The target is a bacteriophage T5 Orf172 DNA-binding domain-containing protein from Gammaproteobacteria: MAGKSPKGPGYIYIFVNETNPNEVKIGLSINPVARRKQLHSTGTAKPMYIHSVWEVPNMKEAETIAHEVMKGHRVNPKREFFHLVPEEAALDLETPHQHFGGHDLADEYIYTIAGLIEDAWEYCDIDYTQVKGNTYY

The starting binder is a nanobody of 118 residues: EVQLVESGGGLVQPGGSLTLSCAASGFTFDNYRLAWYRQAPGKKRELVAGVYGFGITLYMDSVKGRFTISRDNAKNSVYLQMNSLRAEDTAVYYCAAIYRKKGNERYWGQGTLVTVSS

This is the structural model for those sequences.
Amino acid sequence: MAGKSPKGPGYIYIFVNETNPNEVKIGLSINPVARRKQLHSTGTAKPMYIHSVWEVPNMKEAETIAHEVMKGHRVNPKREFFHLVPEEAALDLETPHQHFGGHDLADEYIYTIAGLIEDAWEYCDIDYTQVKGNTYY
Amino acid sequence: EVQLVESGGGLVQPGGSLTLSCAASGFTFDNYRLAWYRQAPGKKRELVAGVYGFGITLYMDSVKGRFTISRDNAKNSVYLQMNSLRAEDTAVYYCAAIYRKKGNERYWGQGTLVTVSS
């Protein structure tokens, strides 16, 4: 949304690049399902999937804090994409774990990030509600 | 059924130390982040410290450098080492386990009182 940031209620999301598990998008939307479909329509071979969604009373405020938590992981200061690990360590995410494969390690990183974001919101006295399931809409 | 049981609270002089412990039963910590919260009389419950995956920890500013959170997954336990205690640290301390995956599951212990007084 060029030139305008929503300050009202809506959602914060974490989307994960299906073909590059090191890449996540952390952003805001009043409709995360529609936002994911919009991103998919740009012709990627695999869409981003919805990993986490939170309902928040002020999307911009919540997003700003989430981006501050993740500032050291940001790929481009003008884009809302983040890498879980530095590129030189990305092979670790793709190495199969003895339990359930490489995606388990990426999931552990994403859940860690989600927890840090939630605790930062709590520290800043920001209300949030985690939304269940991938079929919210 | 999930249970969290805190222990280690008590009366301590300013400058003293205490170690709080929290043992879990009915679940393993694998899918939960762990935290200590505290609540002083008349105040909101506030996050004190959290422990996450990959050795990552978070501390409120007023306890940073004095408190250390740690987890022992083999014993299903989380600890809070509190050093250089101050009167302002007086509160009921609660252990919390927060589900890392989607959902609003948060489990609390009963609390353990820490009193810092001469």

Residues are numbered sequentially along each chain, without an antibody numbering scheme. The site is largely helical and acidic. Target Glu108, Glu118, Asp119 and Glu122 lie around a packing surface formed by Tyr111, Thr112, Gly115 and Leu116, and a neighboring loop carries Asp125, Tyr128, Gln130 and Lys132. The binder meets this site with its CDR loops and part of its framework. All structures and binding effects here come from computation, not experiment.

## Candidate 1: R33L

Binder Arg33, in CDR1, lies against target Gly115 and forms salt bridges with Glu118 and Asp119. With leucine there, the candidate scores below the starting design. No reliable pose emerges, but leucine cannot pair with acids, which likely explains the loss.

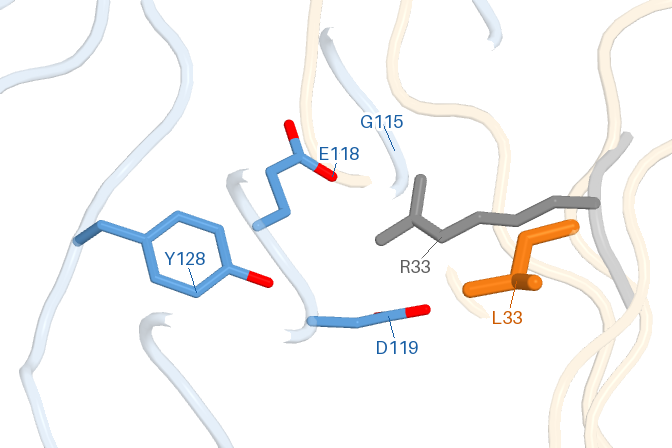
R33L is laid onto the earlier pose, with the old side chain gray, the new one orange, and target Gly115, Glu118, Asp119 and Tyr128 blue. Each close-up shows one of several predicted models, with close polar atoms joined by dashes; the description keeps to bonds found in a majority of the models.

## Candidate 2: D30R and Y52W

Binder Asp30 in CDR1 only grazes target Glu108, while Tyr52 in CDR2 covers target Gly115 and Leu116 and hydrogen-bonds to Asp119. The pair of changes is computed to be unfavorable relative to the start. The binder's placement is uncertain. Tryptophan may be too bulky against the helix, though neither change is tested alone.

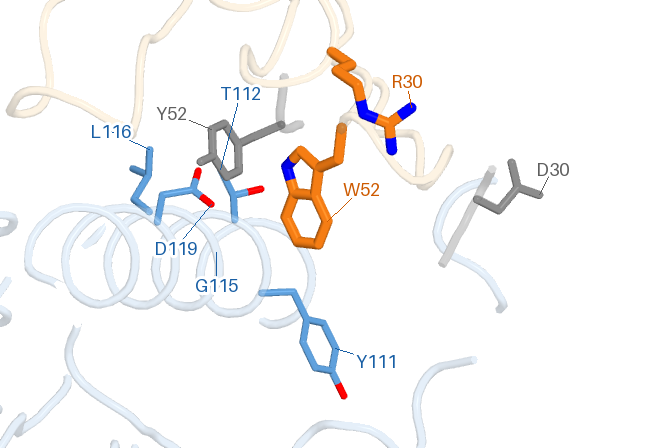
Y52W and D30R are shown with target Tyr111, Gly115, Leu116 and Asp119.

## Candidate 3: F54L and G103S

Binder Phe54 in CDR2 rests on target Leu105, Glu108 and Tyr109, and the backbone of Gly103 in CDR3 hydrogen-bonds to target Gln130. This candidate scores above the start, and both changes are carried forward.

Leu54 keeps the same partners. Ser103 retains the backbone bond and adds hydrogen bonds to target Glu118 and Gln130, while binder Ile56 gains contact with target Thr112. The new hydroxyl plausibly helps, but its share cannot be separated from the leucine's.

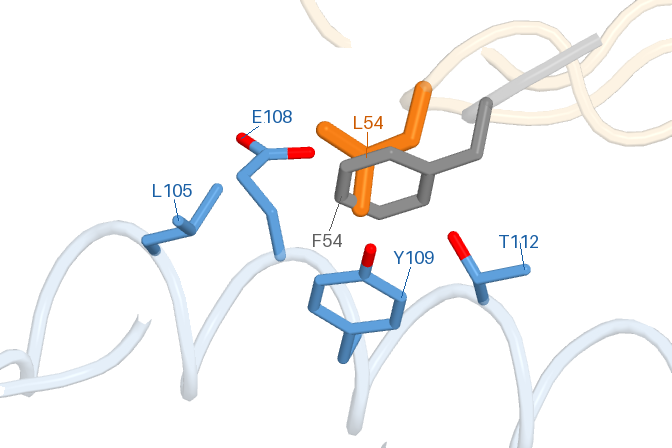
F54L is shown with target Leu105, Glu108, Tyr109 and Thr112.

## Candidate 4: R33G

Glycine replaces the binder arginine that pairs with target Glu118 and Asp119. The result is far inferior by the score to the best design so far. The complex cannot be modelled with confidence, probably because no side chain remains to meet those acids.

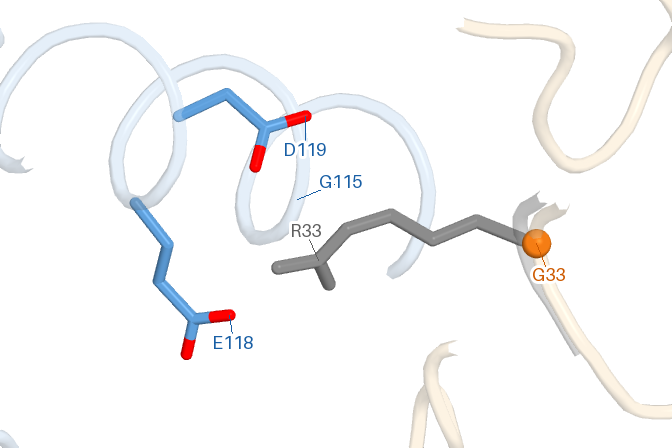
R33G is laid onto the earlier pose beside target Gly115, Glu118 and Asp119.

## Candidate 5: R106I

Binder Arg106, in CDR3, makes a salt bridge with target Glu122 and a hydrogen bond to Tyr128. Isoleucine is computed to be strongly unfavorable. Its contacts are unresolved, but a short hydrocarbon can supply neither polar interaction, a likely cause of the drop.

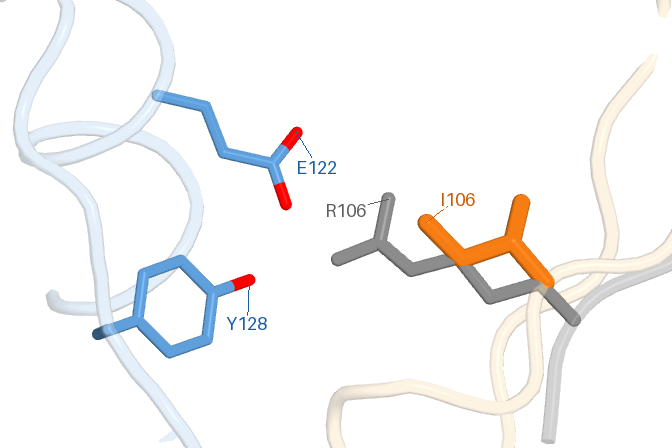
R106I is laid onto the earlier pose beside target Glu122 and Tyr128.

## Candidate 6: R33K

Lysine takes the place of binder Arg33, opposite target Gly115, Glu118 and Asp119. The candidate scores far below the best design so far and has no dependable pose. Positive charge alone seems insufficient: arginine's longer reach and broad guanidinium group may be needed to engage both acids.

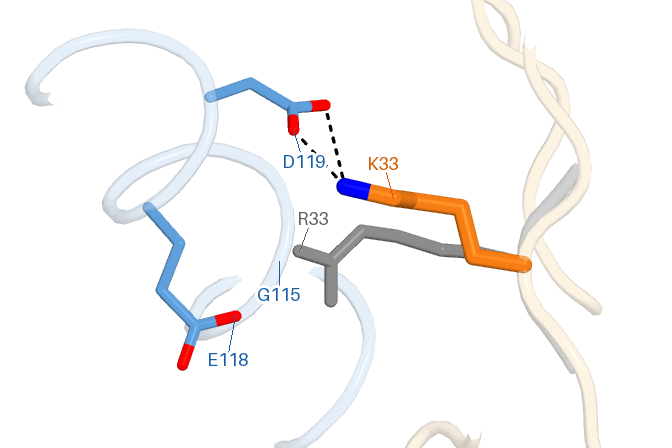
R33K is shown with target Gly115, Glu118 and Asp119.

## Candidate 7: R33H and K101A

Binder Arg33 bridges target Glu118 and Asp119, and Lys101 in CDR3 leans on target Tyr111. Changing both is computed to be highly unfavorable, and the pose is uncertain. Histidine is short and mostly neutral, so the result fits the other Arg33 replacements, although trimming Lys101 may add to the cost.

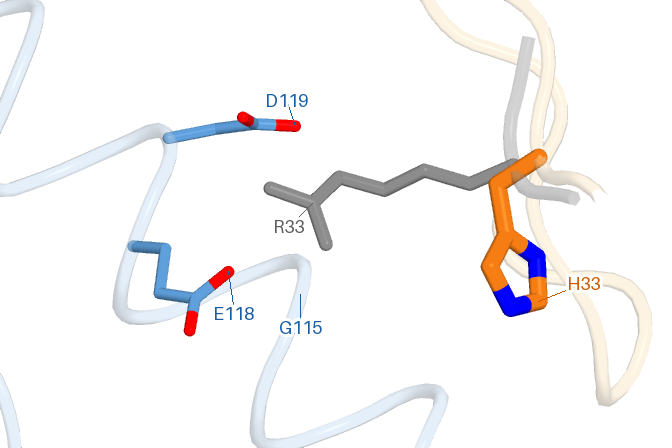
R33H is laid onto the earlier pose beside target Gly115, Glu118 and Asp119.

## Candidate 8: I56Y

Binder Ile56, in CDR2, touches target Thr112. With tyrosine, the candidate scores about level with the best design so far, and isoleucine stays. Tyr56 contacts target Thr112 and Leu116 and hydrogen-bonds to His73. These added contacts do not explain the unchanged outcome.

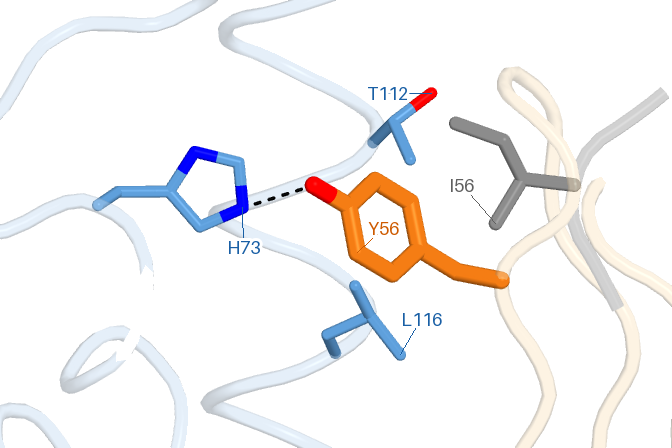
I56Y is shown with target His73, Thr112 and Leu116.

## Candidate 9: K102D

In the best design so far, binder Lys102 in CDR3 merely brushes target Gln130. Aspartate is superior by the score and is kept.

Asp102 forms a salt bridge with target Lys132, and binder Asn104 gains a hydrogen bond to the backbone of target Gln130. Reversing the charge probably turns a repulsion into an attraction. Even on an acidic site, the nearest charge can be positive.

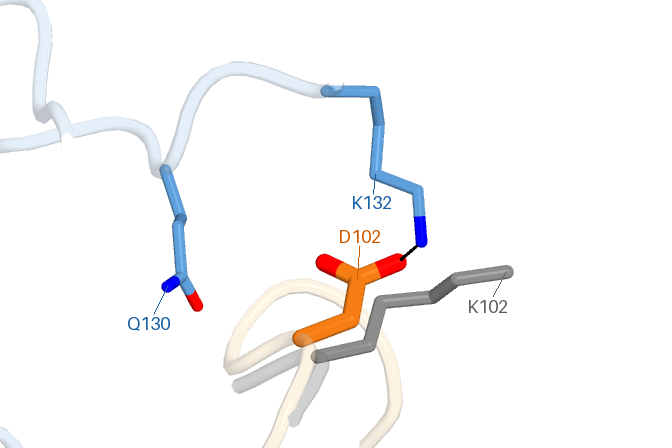
K102D is shown with target Gln130 and Lys132.

## Candidate 10: K101T and D102Q

Binder Lys101 sits against target Tyr111, and binder Asp102 pairs with target Lys132. Together, the changes score below the best design so far.

Thr101 still touches Tyr111 and adds a backbone hydrogen bond to target Gln130, which Gln102 only skims. Elsewhere, binder Leu54 gains contact with target Leu105, and binder Ile56 loses contact with target Leu116. The missing salt bridge is the likeliest cause, though it is not isolated here.

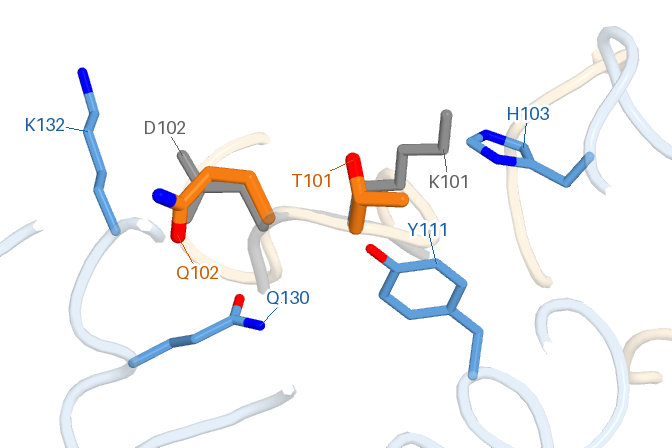
K101T and D102Q are shown with target Tyr111, Gln130 and Lys132.

## Candidate 11: R100I and N104P

In the binder's CDR3, Arg100 pairs with target Glu108 and lies on Tyr111, while Asn104 bonds to the backbone of target Gln130. This candidate is far inferior by the score. It yields no trustworthy pose. The lost charge could be responsible, as could proline, which removes the amide and constrains the loop.

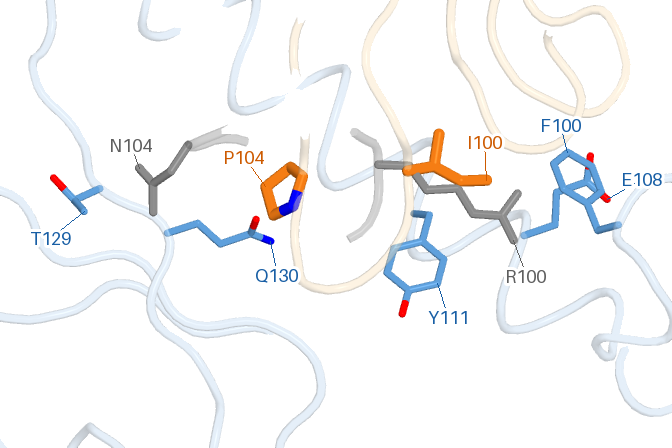
R100I and N104P are shown with target Glu108, Tyr111 and Gln130.

## Candidate 12: R33Y

Tyrosine replaces binder Arg33 at its contacts with target Gly115, Glu118 and Asp119. The change is computed to be very unfavorable and leaves the binding geometry in doubt. A large polar ring apparently cannot stand in for the charged guanidinium.

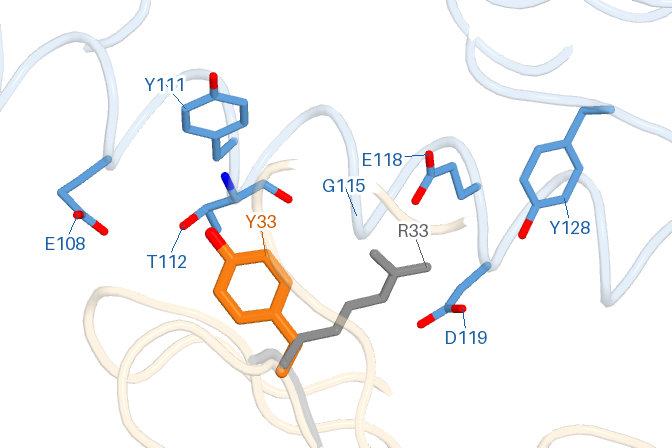
R33Y is shown with target residues including Gly115, Glu118 and Asp119.

## Candidate 13: L58E and R106V

Binder Leu58 in CDR2 meets target Leu116, and binder Arg106 engages target Glu122 and Tyr128. The candidate scores far below the best design so far, with no convincing placement. Given R106I, losing the arginine may be enough to explain this, though glutamate beside a hydrophobic residue could also hurt.

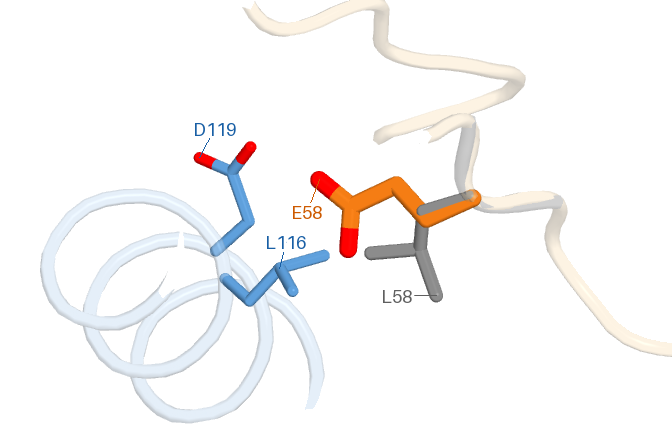
L58E is laid onto the earlier pose beside target Leu116 and Asp119.

## Candidate 14: Y52H and R100K

Binder Tyr52 spans target Thr112, Gly115, Leu116 and Asp119, hydrogen-bonding to the last. Binder Arg100 pairs with target Glu108 and rests on Tyr111. The combination is computed to be favorable, and both changes are carried forward.

His52 keeps the hydrogen bond and the contacts with Gly115 and Leu116, Lys100 preserves arginine's interactions, and binder Leu58 gains contact with target Asp119. A smaller ring may let CDR2 settle more comfortably, but the contacts reveal little about which change helps.

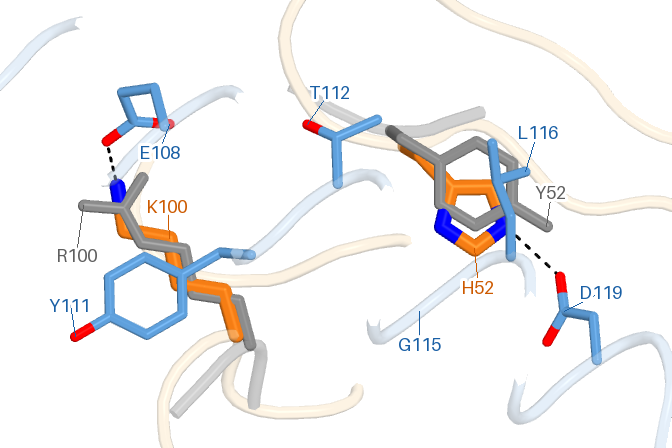
Y52H and R100K are shown with target Glu108, Tyr111, Gly115, Leu116 and Asp119.

## Candidate 15: K100I

Binder Lys100 forms a salt bridge with target Glu108 and touches Tyr111. Isoleucine scores about the same, so lysine stays.

Ile100 instead contacts the target's Phe100, and binder Leu54 picks up target Thr112. Hydrophobic packing may offset the lost salt bridge. This tolerance suggests that proline was the larger problem in candidate 11, although the surrounding design differs.

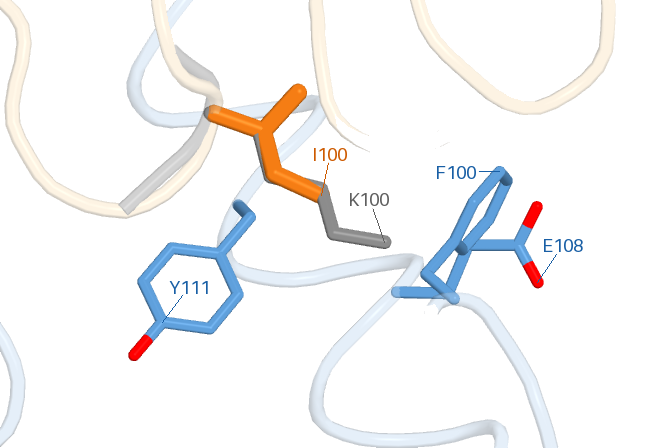
K100I is shown with target Phe100, Glu108 and Tyr111.

## Candidate 16: H52Y and I56L

Binder His52 lies over target Gly115 and Leu116 and bonds to Asp119, while binder Ile56 touches target Thr112 and Leu116. By the score, this candidate is inferior to the best design so far.

Tyr52 regains its wider footprint, and Leu56 keeps Thr112 but loses Leu116. The result is consistent with a preference for histidine, but poorer packing by leucine could equally account for it.

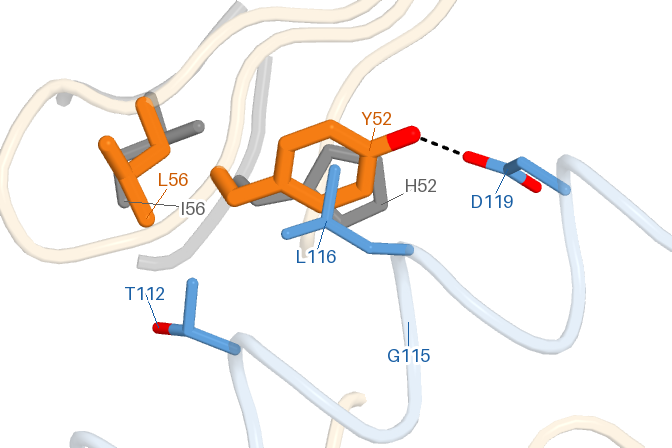
H52Y and I56L are shown with target Thr112, Gly115, Leu116 and Asp119.

## Candidate 17: N104Y

Binder Asn104 hydrogen-bonds to the backbone of target Gln130. With tyrosine, the candidate scores far below the best design so far, and its pose is unreliable. Together with N104P, this suggests that a compact amide helps seat CDR3 against the target loop.

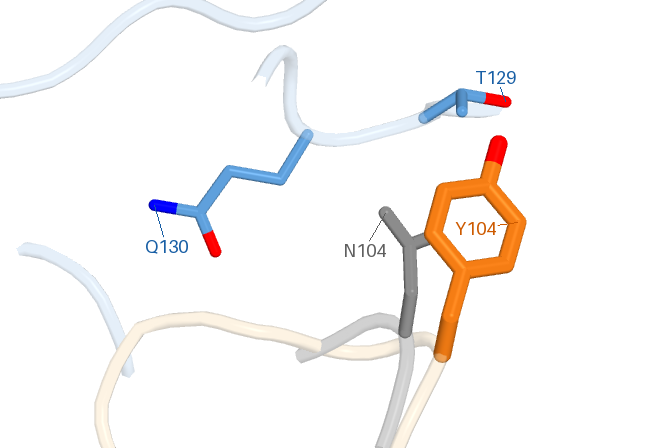
N104Y is laid onto the earlier pose beside target Thr129 and Gln130.

## The overall best design

Candidate 14 ranks highest in the series and scores far above the start, with a confidently predicted interface. It carries Y52H, F54L, R100K, K102D and G103S.

Its sequence is: EVQLVESGGGLVQPGGSLTLSCAASGFTFDNYRLAWYRQAPGKKRELVAGVHGLGITLYMDSVKGRFTISRDNAKNSVYLQMNSLRAEDTAVYYCAAIYKKDSNERYWGQGTLVTVSS

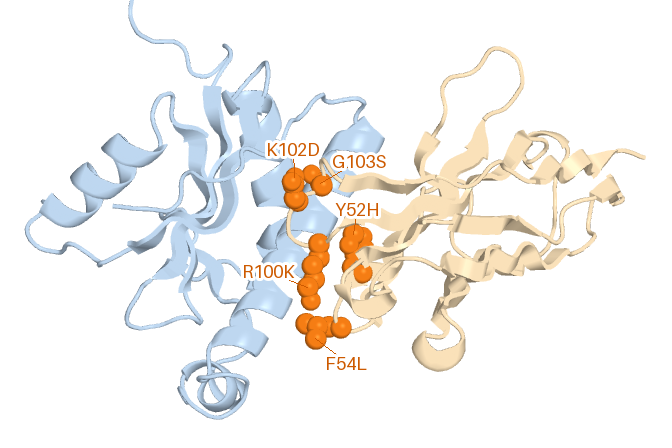
The whole complex shows the target in pale blue, the binder in pale orange, and side chains that differ from the start as orange spheres.

## What this target wants

The predictions favor arginine at binder position 33, facing target Glu118 and Asp119, and at 106, facing Glu122 and Tyr128. Along the target loop, they favor short polar binder residues: Asp102 opposite Lys132, and Asn104 against the Gln130 backbone. Binder Ser103 also bonds to this loop, though it is tested only alongside another change.

Over the helical surface, the favored binder has His52 bonded to target Asp119, with aliphatic side chains at 54, 56 and 58. The evidence for His52 and Leu54 likewise comes from paired changes. Position 56 also accepts tyrosine, and position 100 accepts lysine or isoleucine. Framework Tyr37 and Lys44 meet target Glu122 and Asp125 in the model, but are never varied.

The predictions argue against replacing binder Arg33, even with lysine, against hydrophobic substitutes for Arg106, against lysine at 102, and against a bulky ring, or probably proline, at 104.